# Shaping a minibinder against MazG

Our site holds an aspartate in the company of several glutamates, an acidic patch on an otherwise largely hydrophobic set of helices. It belongs to a MazG nucleotide pyrophosphohydrolase from the Terrabacteria group.

Here is the target: MPDHSAAVRAFHEAIGMELPDTPQLPSLAVQALRQTLLQEEYTELQAAVNAGDLVAIAQEAADLLYVTYGLCLTYGIDLNPVFAEVHRANLAKTTGPRRADGKQLKPADWQPPDVASVLAQQAPPFRDA

And here is our starting binder, two helices in 63 residues: SESYNERKRKRALKSLEEFVEDFFKKLEELKDSGELSEEEVEEEKKEMYELLGYALLFIMFMF

Co-folded model of the target and the binder:
């Protein structure tokens, strides 16, 4: 699978932005800027959908992913293993029984995504140093 | 093609301008509520000016 975190990291490094090594809240300025970039790309995607412009939809969907990975990088988060854990939890939901009305139920042993553990594995200085 | 990306760039720059104004207003509100000291507000302002340089590069390279 493509390594989107590595690709987006390379871009941010190429433009000279310093990125945290471990998961952490950045400054209020960084937090606010990344939220604005997300909002702008979401607005562009909305406009593309409303216009029925398939090429623009594809471009803006990719741009929204790009800035989402960028946000995570400025918070010191590698989104790849977080996405994998969310995917595990989502896919596991489809293996449960169906109710008489057709509703898909979660299996009895279903566990929500354990994102805290995934992030803890990305912060070794606070655990092993 | 170029016209689409040029219009997108202009919209992004306008959004960034409005964001900066709103961000400074929010910093003053956090100072007034006691959540940030005056020194912390000044540090966030200085960091925002530096980040604006990177944001402009980001906007230019996204197109």
């Amino acid at each position: 699978m493509p390594d989107h975190s590595a690709a987006v990291r390379a871009f941010h490094e190429a433009i000279g932005m310093e990125l945290p090594d471990t998961p952490q809240l950045p400054s209020l300025a960084v937090q606010a800027l990344r939220q604005t970039l997300l909002q702008e790309e979401y607005t562009e995607l909305q406009a593309a959908v409303n216009a029925g412009d398939l090429v623009a939809i594809a471009q803006e969907a990719a741009d929204l992913l790009y800035v989402t990975y960028g946000l995570c990088l400025t918070y010191g988060i590698d989104l790849n293993p977080v996405f994998a854990e969310v995917h595990r939890a989502n896919l596991a939901k489809t293996t449960g029984p169906r109710r008489a009305d057709g509703k898909q139920l979660k299996p009895a042993d279903w566990q929500p995504p354990d994102v805290a553990s995934v992030l803890a594995q990305q912060a070794p200085p606070f655990r092993d140093a | 093609s170029e016209s689409y990306n040029e219009r997108k760039r202009k919209r992004a720059l306008k959004s960034l301008e409005e964001f900066v104004e709103d961000f400074f207003k929010k910093l003053e509100e956090l100072k007034d509520s006691g959540e940030l000291s005056e020194e912390e507000v000044e540090e966030e302002k200085k960091e925002m000016y530096e980040l604006l340089g990177y944001a402009l590069l980001f906007i230019m390279f996204m197109f």

All structures and binding outcomes here come from computation, with nothing measured. Every change is made in the binder, and each variant is built on and compared with the best design so far, the incumbent.

## Y4D, A12N, L36R and F58V

The model says Y4D, A12N, L36R and F58V together weaken the interface. In the incumbent, binder Tyr4 hydrogen-bonds to target Glu60, Ala12 rests on target Glu40, Leu36 grazes target Leu28, and Phe58 lies against target Phe11, Leu37 and Val67. The variant has no reliable placement. An aspartate near glutamates and a shrunken hydrophobic side chain are both plausible causes.

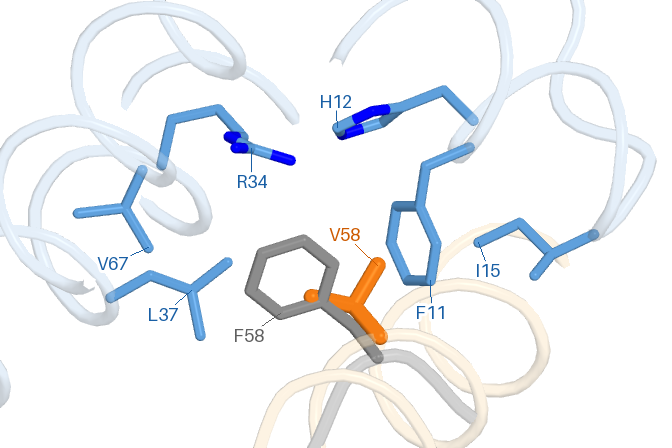
F58V near target Phe11, Leu37 and Val67, with the old side chain gray, the new one orange and target residues blue, as in all close-ups. Here and below, any dashes link polar atoms that lie close in one sampled model; only those that persist from model to model count as bonds in the text.

## L30F

L30F is predicted to be affinity-neutral. Neither side chain at this first-helix position keeps contact with the target. Binder Phe63 picks up target Glu40, to no evident benefit, and we keep the incumbent.

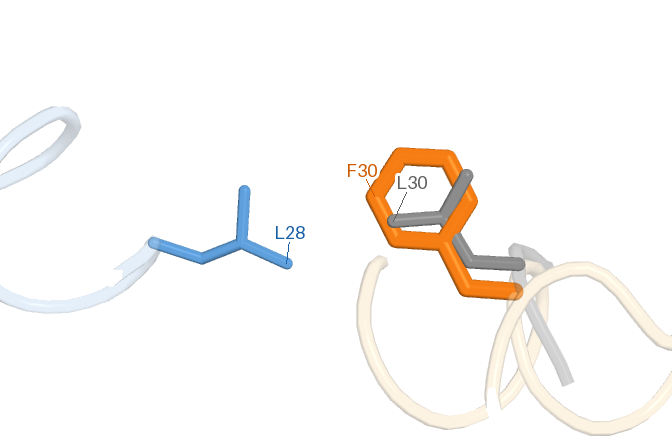
L30F, shown with target Leu28.

## M48K

The predicted effect of M48K on binding is negative. Binder Met48, in the second helix, rests on target Ala29; with lysine, the model cannot settle on a complex. A charge probably sits poorly against this nonpolar spot.

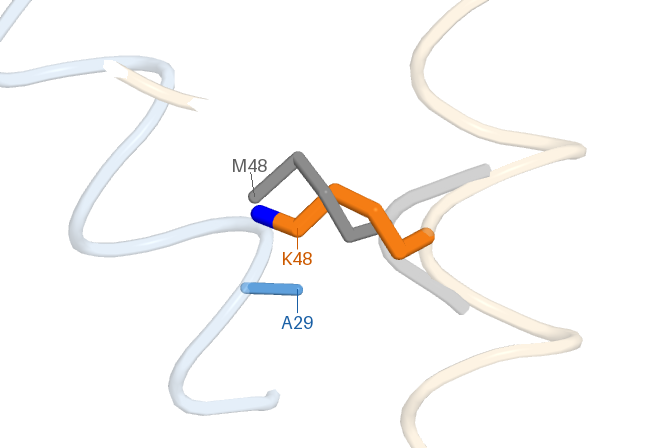
M48K beside target Ala29.

## M62I

In the model, M62I leaves the interface about as strong. Binder Met62 touches target Asp63, whereas isoleucine meets target Phe11 and Tyr66. One contact seems to substitute for another, and methionine stays.

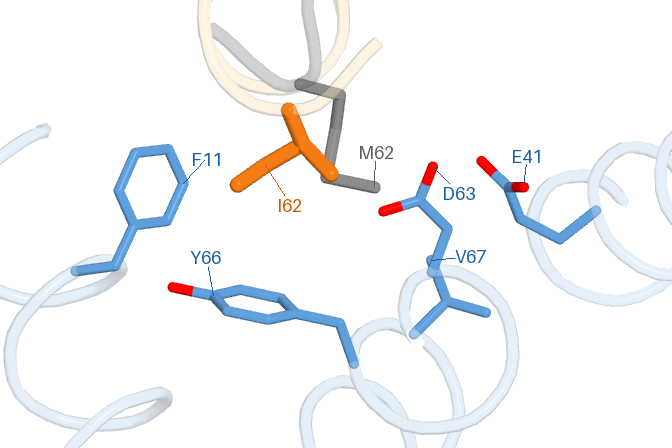
M62I among target Phe11, Asp63 and Tyr66.

## F19D, E44W, L51F and A55P

The variant with F19D, E44W, L51F and A55P has lower predicted affinity. Binder Phe19, Glu44, Leu51 and Ala55 together cover the target from Leu28 to Thr36, and without them no convincing complex emerges. Aspartate brings charge to a hydrophobic face and proline tends to break helices, but we cannot apportion the blame.

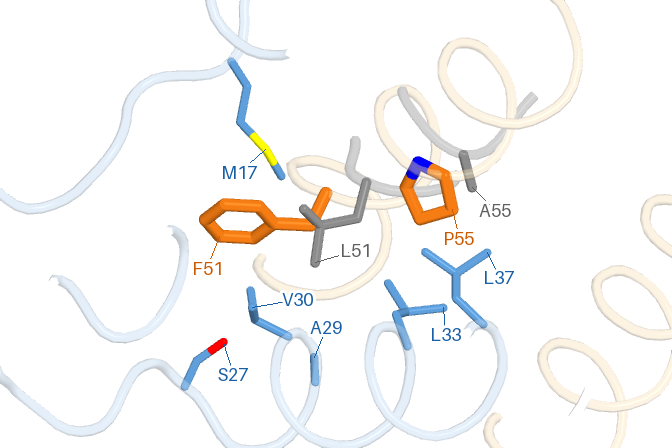
L51F and A55P near target Ala29, Val30 and Leu33.

## S15L, M48F, A55H and F58M

The computed effect of S15L, M48F, A55H and F58M is negative, and the binder's position becomes uncertain. Binder Ser15 had hydrogen-bonded to target Glu40, while Met48, Ala55 and Phe58 lay on target Ala29, Leu33 and Phe11, respectively. Three replacements are bulkier, so crowding is one possibility.

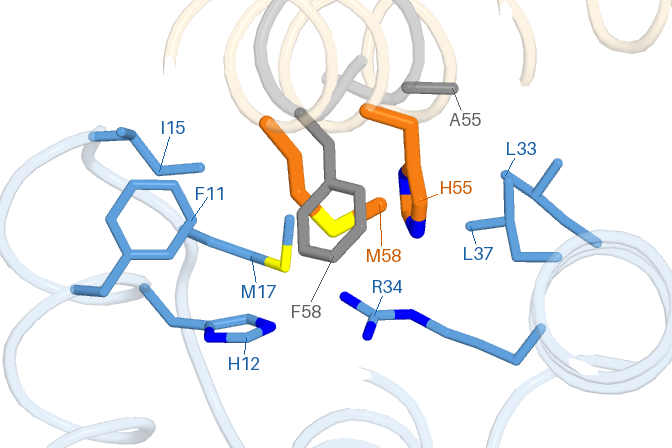
F58M and A55H near target Phe11, Leu33 and Leu37.

## F61H

The model says F61H leaves the interface intact. Near the binder's C-terminus, histidine leans on target Phe11 just as phenylalanine does, so a more polar ring seems acceptable. With no gain, the incumbent stands.

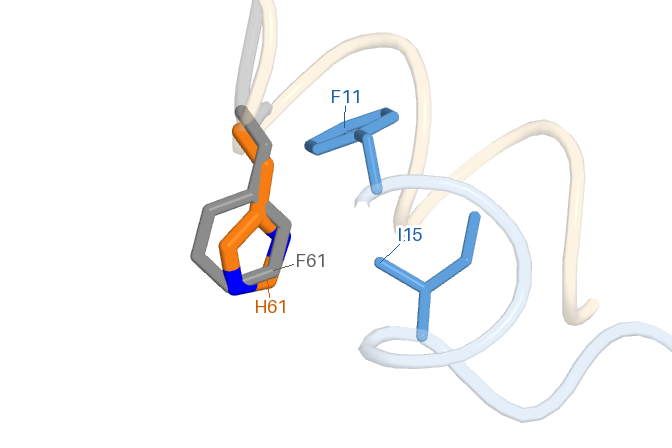
F61H beside target Phe11 and Ile15.

## R11Y, F23I, L51M and F61I

Together, R11Y, F23I, L51M and F61I are predicted to reduce affinity. Binder Arg11 had formed a salt bridge with target Glu44, Phe23 and Leu51 had flanked target Ala29, and Phe61 had met target Phe11. The variant yields no dependable arrangement, so we cannot tell which loss matters.

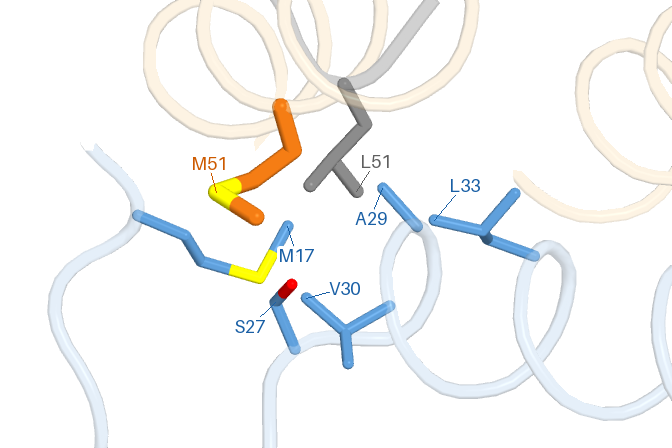
L51M near target Ala29, Val30 and Leu33.

## Y4L

The modelled effect of Y4L on binding is negative. Binder Tyr4 both lies against target Ala56 and hydrogen-bonds to target Glu60. Leucine offers neither ring nor hydroxyl, and this one change is enough to leave the binder without a credible placement. We can infer that hydrophobicity alone is insufficient here.

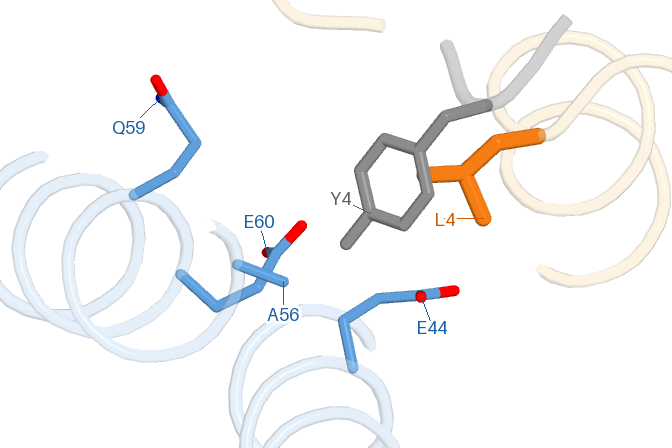
Y4L near target Ala56, Gln59 and Glu60.

## K8L and F23Q

The model has K8L with F23Q weakening the interface. Binder Lys8 forms salt bridges with target Glu41, Glu60 and Asp63, while Phe23 covers target Leu28, Ala29 and Ala32. Now the acids get a hydrocarbon and the nonpolar patch gets an amide. Either mismatch could explain why no trustworthy complex forms.

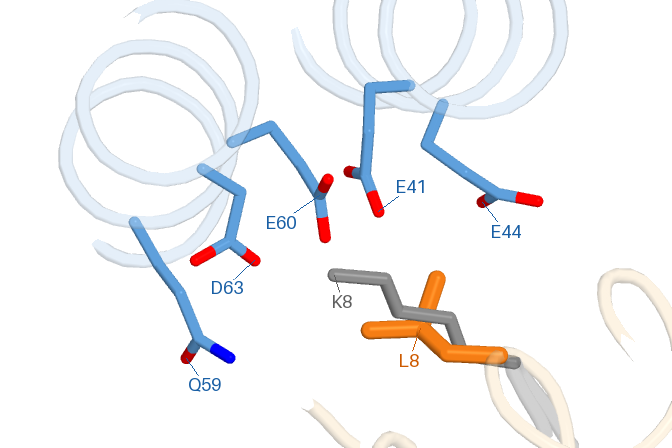
K8L among target Glu41, Glu60 and Asp63.

## E44I

E44I is predicted to enhance affinity. Binder Glu44 touches target Leu28 and hydrogen-bonds to the backbone of target Ala29. Isoleucine only brushes that alanine, and binder Phe23 loses target Leu28 too. The contacts do not explain the gain, but this variant becomes the incumbent.

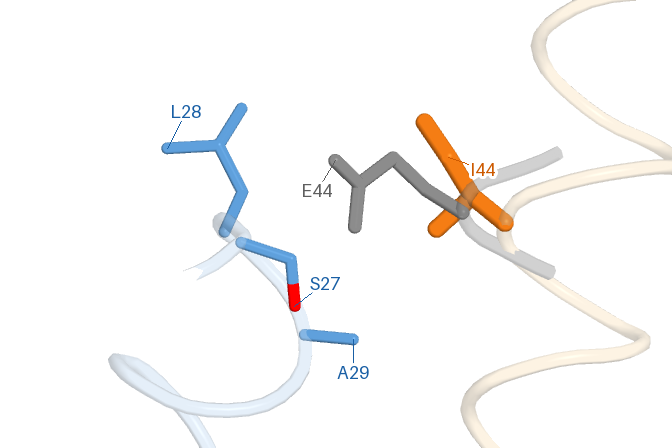
E44I beside target Ser27, Leu28 and Ala29.

## R11Y and F61I

The predicted effect of R11Y with F61I is negative. Binder position 11 trades its salt bridge with target Glu44 for contact with target Glu40, while Ile61 still reaches target Phe11. Binder Asn5 also lets go of target Gln59, and Leu57 of target Ile15. The missing charge is a reasonable suspect, though the smaller side chain at 61 may contribute.

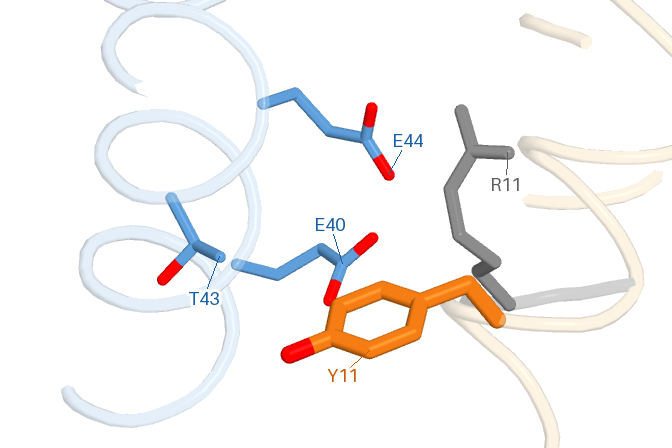
R11Y near target Glu40, Thr43 and Glu44.

## Y4A and R11Y

The model says Y4A with R11Y weakens the interface. Neither new side chain holds on to the target, so the links to target Ala56, Glu60 and Glu44 disappear, as does binder Asn5's hydrogen bond to target Gln59. The first helix appears to lose its grip on the acidic patch.

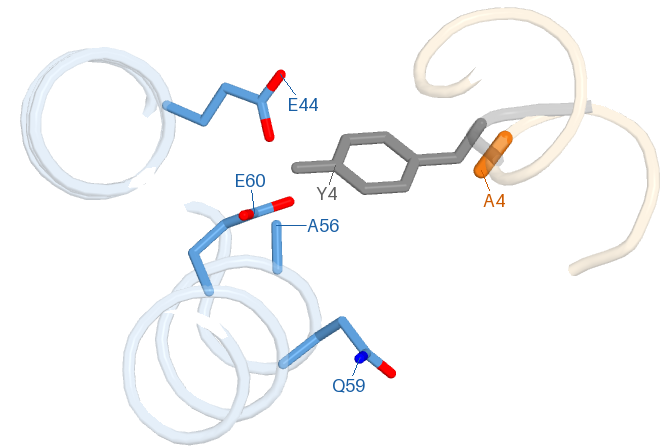
Y4A near target Ala56, Gln59 and Glu60.

## S15G and F58M

The variant carrying S15G and F58M has higher predicted affinity. By now binder Ser15 only skims target Thr36 and Glu40, and glycine just grazes the latter. Binder position 58 keeps target Phe11 and exchanges target Tyr66 and Val67 for Arg34.

A smaller residue and a more flexible one may let the helices seat better, though neither earns the credit alone. Notice that F58M also appeared in a losing variant, in different company. Both changes carry forward.

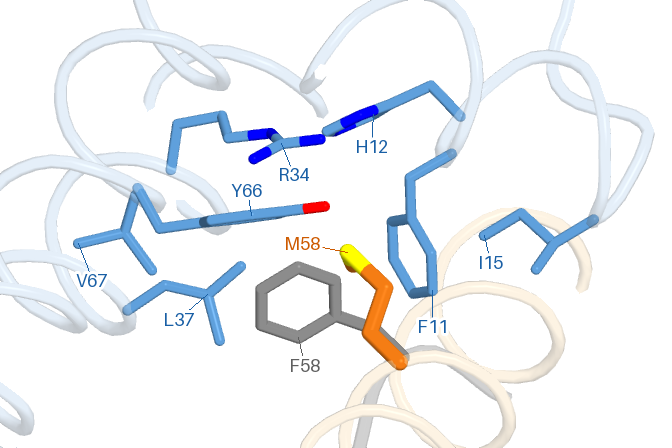
F58M among target Phe11, Arg34, Tyr66 and Val67.

## A12K, I44E, M48L and F63Y

The computed effect of A12K, I44E, M48L and F63Y is positive. Where binder Ala12 had no lasting contact, lysine forms salt bridges with target Glu40 and Glu41. Binder Tyr63 keeps phenylalanine's contact with target Glu41 and adds a hydrogen bond. The restored binder Glu44, unlike the disengaged isoleucine, bonds to the backbone of target Leu28 and Ala29, while binder Leu48 only brushes that alanine.

Elsewhere, binder Phe23 and Leu36 close on target Leu28, Ala55 leaves target Leu33, and Glu47 swaps a hydrogen bond to target Ser27 for simple contact. Better pairing with the acids is an attractive explanation, but no change is isolated. All four enter the incumbent.

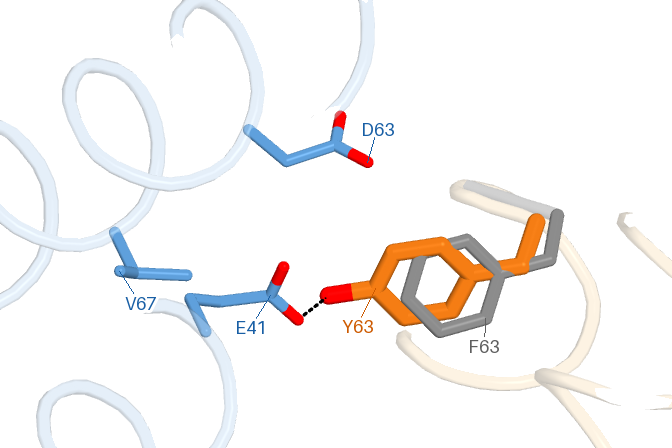
F63Y near target Glu41, Asp63 and Val67.

## L48W

The model says L48W greatly weakens the interface. Tryptophan, like leucine, makes only glancing contact with target Ala29, and binder Tyr54 loses target Ile15. The large ring may disturb how the second helix sits, but these contacts hardly explain so big a drop.

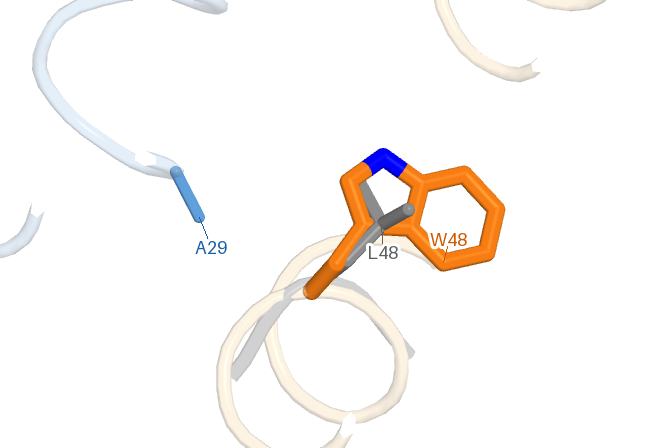
L48W beside target Ala29.

## What this target wants

The best design carries A12K, S15G, M48L, F58M and F63Y, with binder position 44 back at glutamate. Its interface is confidently modelled, and its predicted binding is far better than at the start.

Here is its sequence: SESYNERKRKRKLKGLEEFVEDFFKKLEELKDSGELSEEEVEEEKKELYELLGYALLMIMFMY

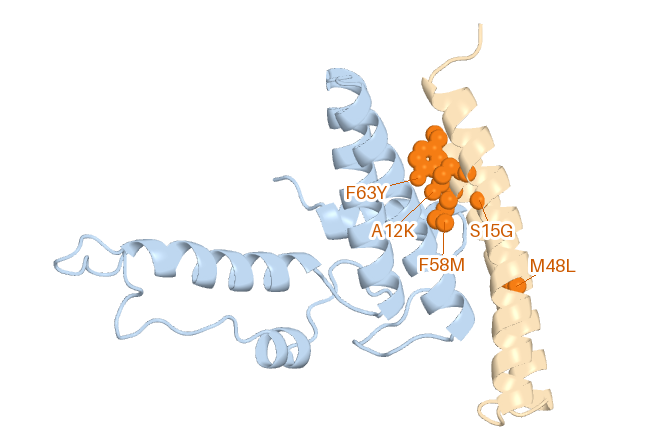
The final complex, with the target pale blue, the binder pale orange and side chains that differ from the start as orange spheres.

At the target's acidic patch of Glu40, Glu41, Glu44, Glu60 and Asp63, the predictions favor positive charges and hydrogen-bond donors. The binder supplies Lys8, Arg11 and Lys12, plus Tyr4 and Tyr63, with Asn5 reaching target Gln59.

Along the target's Leu28 to Thr36, they favor hydrophobic cover from binder Phe19, Phe23 and Leu51, with methionine or leucine at 48. Around target Phe11 and Ile15, binder Tyr54, Leu57, Met58, Phe61 and Met62 complete the interface. There is latitude for histidine at 61 or isoleucine at 62, and the preference at binder position 44 may depend on context.

The clearest predicted warnings, each from a single change, are against leucine at binder position 4 and lysine or tryptophan at 48. Combined changes also argue, less directly, against removing the binder's charges at 8 and 11 or making its Phe19 and Phe23 polar.